The target is an anti-sigma factor antagonist from Cytophagales.

Target sequence: MVEISTKEEADYCLIEVNGEVDASSSIELDDAIKAALEKKLNLLIDLQKLDYISSAGLGVFISYLEEFKENERKMILFGLQPKVREVFEILGLQHIIKMVDTKSEGIDAV

Starting minibinder sequence: MSVEEIVYMIVLNLAKEFENKEEFIEKLKEIGKENPEYAKILEAYIEFLEDENFGFFFEVLKRQ

In silico complex, binder last:
Amino acid sequence: MVEISTKEEADYCLIEVNGEVDASSSIELDDAIKAALEKKLNLLIDLQKLDYISSAGLGVFISYLEEFKENERKMILFGLQPKVREVFEILGLQHIIKMVDTKSEGIDAV
Amino acid sequence: MSVEEIVYMIVLNLAKEFENKEEFIEKLKEIGKENPEYAKILEAYIEFLEDENFGFFFEVLKRQ
């Protein structure tokens, strides 16, 4: 079960993810990211309350990498908990997806 | 350099040499058999490469 909220700011869209992203709930994450991209906004994704992510959830992030690059917009993740970050790092995704520790670091990277 | 970092570099370099994902996966399996210290990490890559929910992974790796 996941709770996703979206907030538009002047220079970026903020998506907050609370709970678990699995195959079914990854659809909600996908919808939120797609909406930000369609508005041509830079995107910060707050993962501080993300407790679990499946391969489907990880797949959502990587599926958007090329499109954000082509639109010259940034998708930046922040606040990964250690156990969830470990899942990203096994596959080297920290080299592929922009990930920072804090919101302010994410805003600075926009 | 961690084992994860070493395997990442191996996977990136190899992905660019293959057009066919299934041939790429078979090569990763071969490397894992020949190098037990990499096997667990390579199995993770193979699992995700074979996962239909992670379908862009091969192309993402090739573009790095």

All structures and binding effects here are predictions from modelled interfaces, not measurements.

## Candidate 1

Problem: How would you characterise the predicted impact of F56K, in the binder's fourth helix, on the bound state?

Solution: The modelled bound state is essentially unaltered, so the starting design remains the reference. Phe56 rests against the target's Ser63, which lysine only grazes. The binder's Phe54 also loses target Leu91, and its Phe57 loses Ile62. An aromatic ring seems to earn little beside a small polar serine.

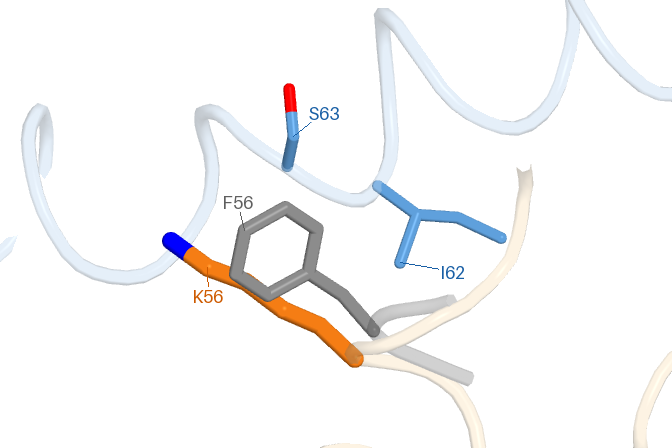
F56K near target Ile62 and Ser63, with the old side chain gray, the new one orange and target residues blue. In every panel, a dashed line is a polar contact in that particular model; the description keeps to bonds found in a majority of the models.

## Candidate 2

Problem: Evaluate how Y45F, in the third helix, affects this binder compared with the reference.

Solution: It is predicted to underperform badly and is dropped. Tyr45 lies against the target's Leu91 and hydrogen-bonds to its backbone. With phenylalanine, no reliable bound arrangement emerges. Only the hydroxyl has been removed, which suggests that its hydrogen bond helps anchor the binder.

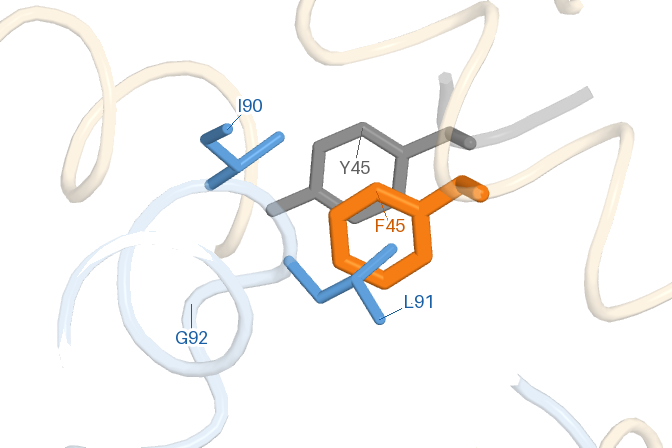
Y45F with target Ile90, Leu91 and Gly92.

## Candidate 3

Problem: Is the loop mutation D51P expected to improve binding, or is it a liability?

Solution: Neither; it is predicted to be neutral, and the reference stands. Asp51 hydrogen-bonds to the target's Ser55, whereas proline has no lasting contact. The binder's Asn53 and Phe54 lose packing, while its Phe48 and Phe56 gain some, both reaching target Ile62. The hydrogen bond appears dispensable, or the repacking offsets its loss.

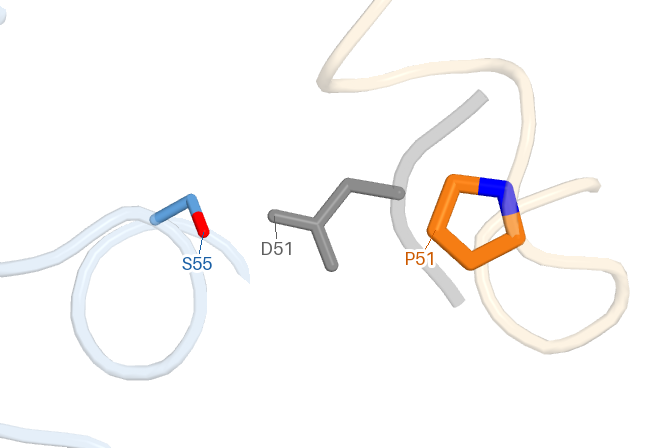
D51P beside target Ser55.

## Candidate 4

Problem: Does L61M, in the fourth helix, strengthen predicted binding to the target?

Solution: No, predicted binding gets much weaker, and Leu61 stays. Both leucine and methionine only brush the target's Ile96, so direct contact does not explain the drop. Elsewhere, the binder's Phe54 leaves target Leu58 and Ile62 for Ala56, while its Phe48 and Phe56 pick up Ile62. Leucine's shape may help position the residues that do the binding.

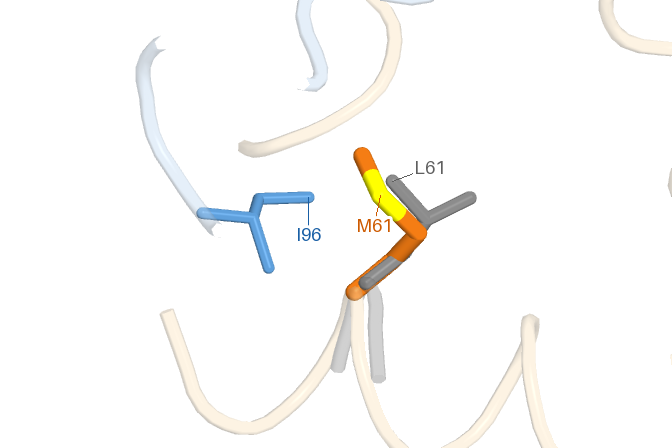
L61M near target Ile96.

## Candidate 5

Problem: Does Q64L, at the binder's C-terminus, make it stickier in the model?

Solution: No, it is predicted to be far less sticky and is discarded. Gln64 leans on the target's Ile96. Leucine might seem a natural partner for isoleucine, yet this candidate has no dependable docked position. The contacts leave this unexplained, though a polar amide may suit a chain end better.

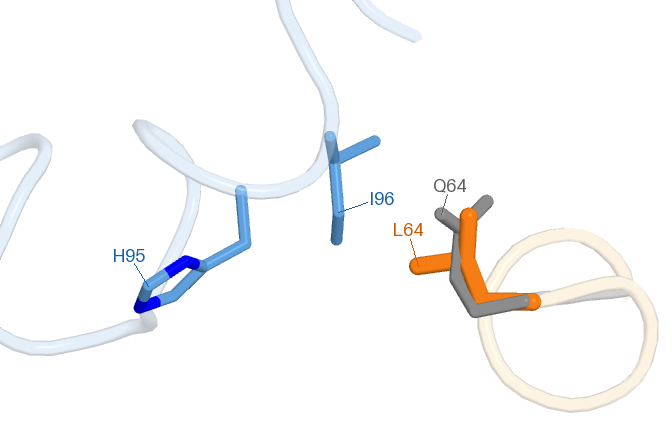
Q64L with target His95 and Ile96, the variant laid onto the earlier design's pose.

## Candidate 6

Problem: If F48A, in the third helix, were the only difference from the reference, would predicted binding remain the same?

Solution: No, it would be expected to increase, and this candidate becomes the reference. Phe48 presses against the target's Ser55, Leu58 and Leu91. Alanine retains only Leu91, and the binder's Phe57 loses target Ile62. Lost contacts cannot account for a gain, but the ring may crowd this spot, with a methyl group letting the surfaces settle together.

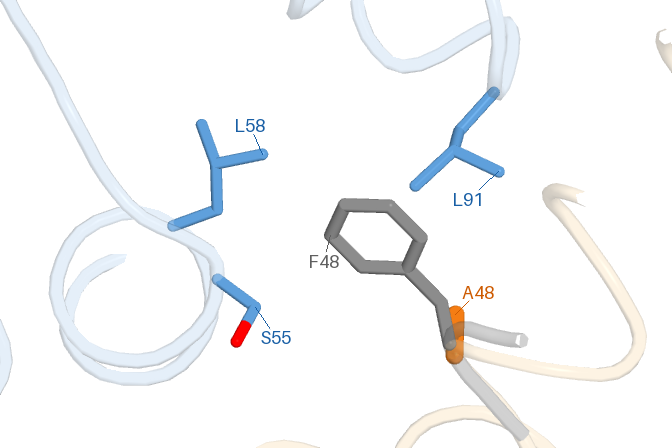
F48A with target Ser55, Leu58 and Leu91.

## Candidate 7

Problem: What is the predicted impact of Y8L, in the first helix, on the bound state?

Solution: The modelled complex is strongly destabilised, so Tyr8 stays. Tyrosine spans the target's Gly92, His95 and Ile96, but leucine misses Ile96. The binder's Val60 loses Ile96 too, and its Phe57 trades target Leu91 for Ile62. Covering this patch probably takes the reach of a broad ring.

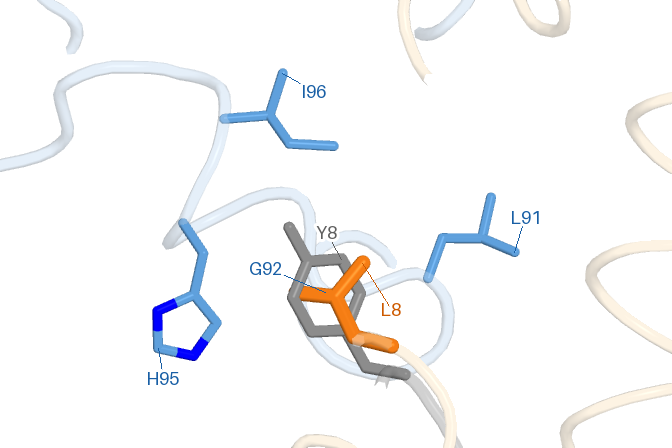
Y8L with target Leu91, Gly92, His95 and Ile96.

## Candidate 8

Problem: Evaluate how R63K, in the fourth helix, compares with the reference.

Solution: It is predicted to roughly match the reference and is not adopted. Arg63 forms a salt bridge with the target's Glu66, and lysine preserves it. Either long, positively charged side chain apparently serves.

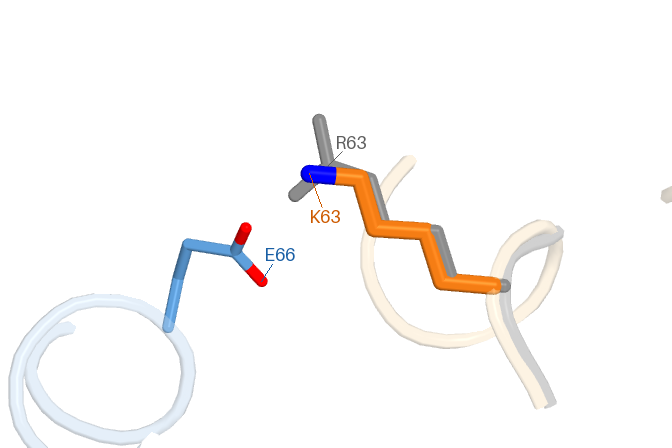
R63K beside target Glu66.

## Candidate 9

Problem: In the model, does Y8T in the first helix improve binding, or is it a liability?

Solution: It is a severe predicted liability and is set aside. With threonine, no convincing complex emerges. This short side chain presumably cannot cover the target's Gly92, His95 and Ile96 as tyrosine does, in keeping with the leucine result.

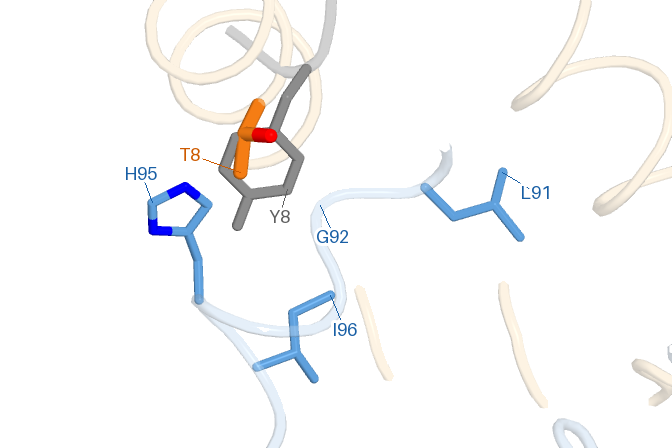
Y8T with target Leu91, Gly92, His95 and Ile96.

## Candidate 10

Problem: Does F56K strengthen predicted binding when the binder already carries F48A?

Solution: Yes, predicted binding strengthens, and the new reference carries both mutations. Phe56 sits against the target's Ser63, while lysine lightly touches Ser63 and Glu66. The binder's Val60 exchanges target Ile62 for Leu65, and its Phe57 loses Leu91. A positive charge near Glu66 may help, although no salt bridge appears. The same mutation is neutral in the starting design, so its value seems to depend on its surroundings.

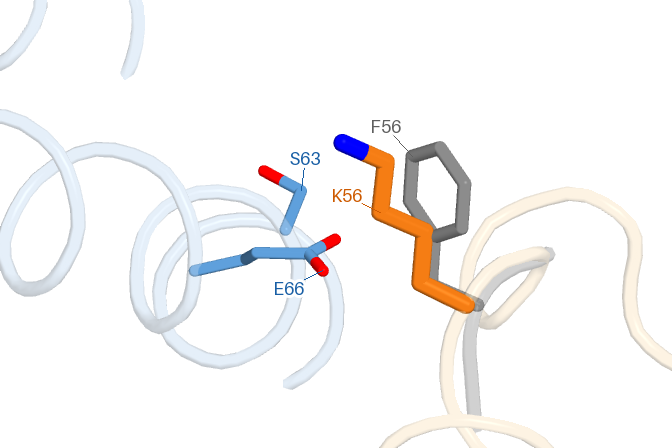
F56K with target Ser63 and Glu66.

## Candidate 11

Problem: Is L61Q, in the fourth helix, expected to make this binder stickier?

Solution: No, it is far less sticky in the prediction, and the reference is unchanged. Leu61 hardly meets the target's Ile96, yet glutamine leaves the binder without a credible docking position. As with methionine, the cost may lie in disturbed packing within the binder, here with a polar group added.

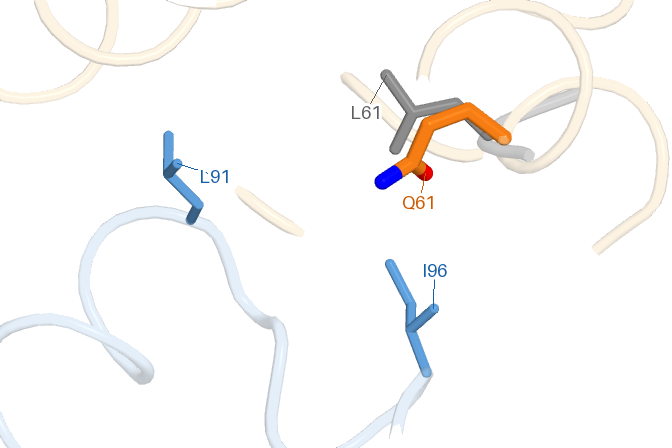
L61Q with target Leu91 and Ile96, the variant laid onto the earlier design's pose.

## Candidate 12

Problem: If L61Y were the only difference from the reference, would predicted binding remain the same?

Solution: No, it would be expected to fall sharply, so leucine is retained. Where leucine skims the target's Ile96, tyrosine packs against it and hydrogen-bonds to the backbone of Leu91. However, the binder's Tyr8 loses Ile96, so the new ring may displace a valuable neighbour. Three unlike replacements all fare poorly, pointing to a need for leucine's particular shape.

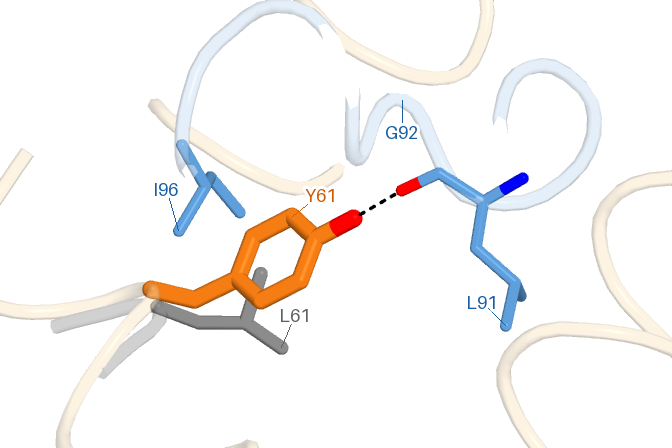
L61Y with target Leu91, Gly92 and Ile96.

## Candidate 13

Problem: How would you characterise the modelled effect of Y45W, in the third helix, on the bound state?

Solution: The bound state is predicted to be destabilised, and Tyr45 stays. In the current reference, tyrosine hydrogen-bonds to the backbone of the target's Leu91 and Gly92. Tryptophan still lies against Leu91 but makes neither bond. The binder's Phe57 gains target Leu93, while its Val60 loses Leu65 and Ile96. The hydroxyl again looks important, though the larger ring may soften the loss relative to phenylalanine.

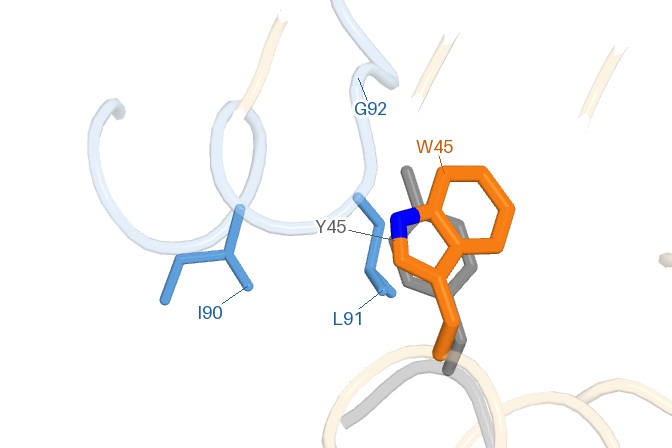
Y45W with target Ile90, Leu91 and Gly92.

## Candidate 14

Problem: Evaluate how F54M, in the loop before the fourth helix, affects the binder relative to the reference.

Solution: It is predicted to outperform the reference and replaces it. Phe54 contacts the target's Ser55, Leu58, Ile62 and Leu91, and methionine keeps all but Leu91. The binder's Phe57 regains Leu91, its Val60 regains Ile62, and its Asn53 meets Ser55. A flexible hydrophobic chain plausibly fills this site while leaving its neighbours room to pack.

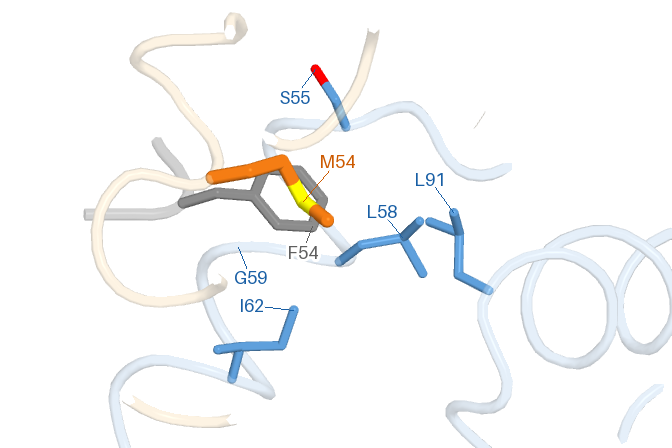
F54M with target Ser55, Leu58, Gly59, Ile62 and Leu91.

## Candidate 15

Problem: Would V60Y, in the fourth helix, improve predicted binding or be a liability?

Solution: It is a major predicted liability and is not kept. Val60 nestles among the target's Ile62, Leu65 and Ile96. Tyrosine gives up Ile96 and adds a hydrogen bond to the backbone of Glu66. The binder's Phe57 gains target Leu93, but its Glu5 stops packing against His95. The ring is probably too large for this hydrophobic site.

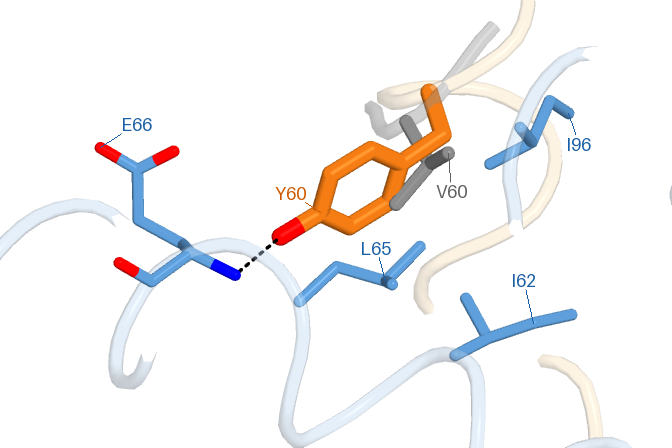
V60Y with target Ile62, Leu65, Glu66 and Ile96.

## Candidate 16

Problem: Does K21A, in the second helix, strengthen binding in the model?

Solution: No, predicted binding stays about the same, and the reference holds. Neither lysine nor alanine makes lasting contact with the target, which likely explains the indifference. The binder's Asn53 loses target Ser55 at no evident cost.

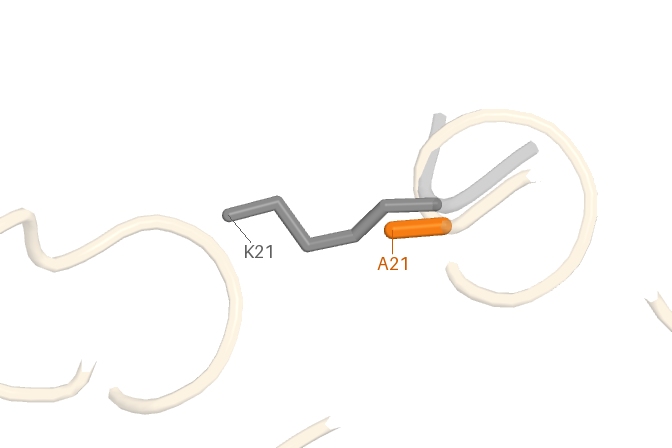
K21A, with no target residue close enough to be drawn.

## What the target wants

The best design is candidate 14, which carries F48A, F56K and F54M. It is predicted to bind far better than the starting design, with a confidently modelled interface.

Final sequence: MSVEEIVYMIVLNLAKEFENKEEFIEKLKEIGKENPEYAKILEAYIEALEDENMGKFFEVLKRQ

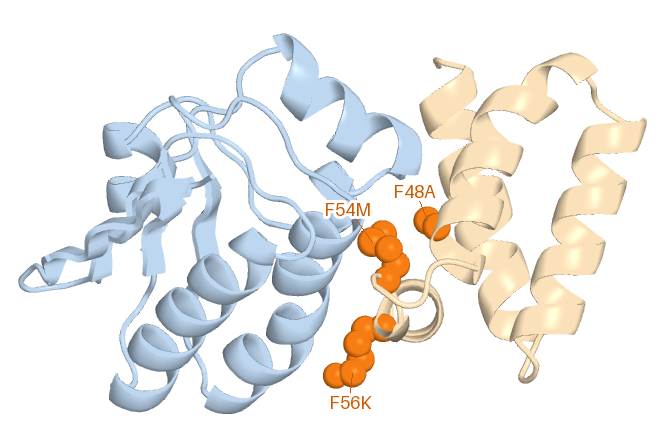
The whole final complex, with the target pale blue, the binder pale orange and side chains that differ from the start as orange spheres.

The predictions favor two tyrosines on the binder: Tyr45, whose hydroxyl reaches the backbone of target Leu91, and Tyr8, whose ring covers target Gly92, His95 and Ile96. Across the target's hydrophobic Leu58, Ile62, Leu65, Leu91 and Ile96, they favor modestly sized nonpolar side chains, namely the binder's Ala48, Met54 and Val60, alongside its Phe57. Leu61 and Gln64 are best left in place.

Near the target's Ser63 and Glu66, the models favor Lys56, at least alongside Ala48, and accept arginine or lysine at binder position 63. The binder's Glu5 hydrogen-bonds to target Gln94 and His95, and its Glu4 sits near the like-charged Glu89, but neither is tested.

The predictions argue against removing the hydroxyl at binder position 45, shrinking position 8, or placing bulky rings at 48, 54, 60 or 61, even when a ring adds contacts of its own.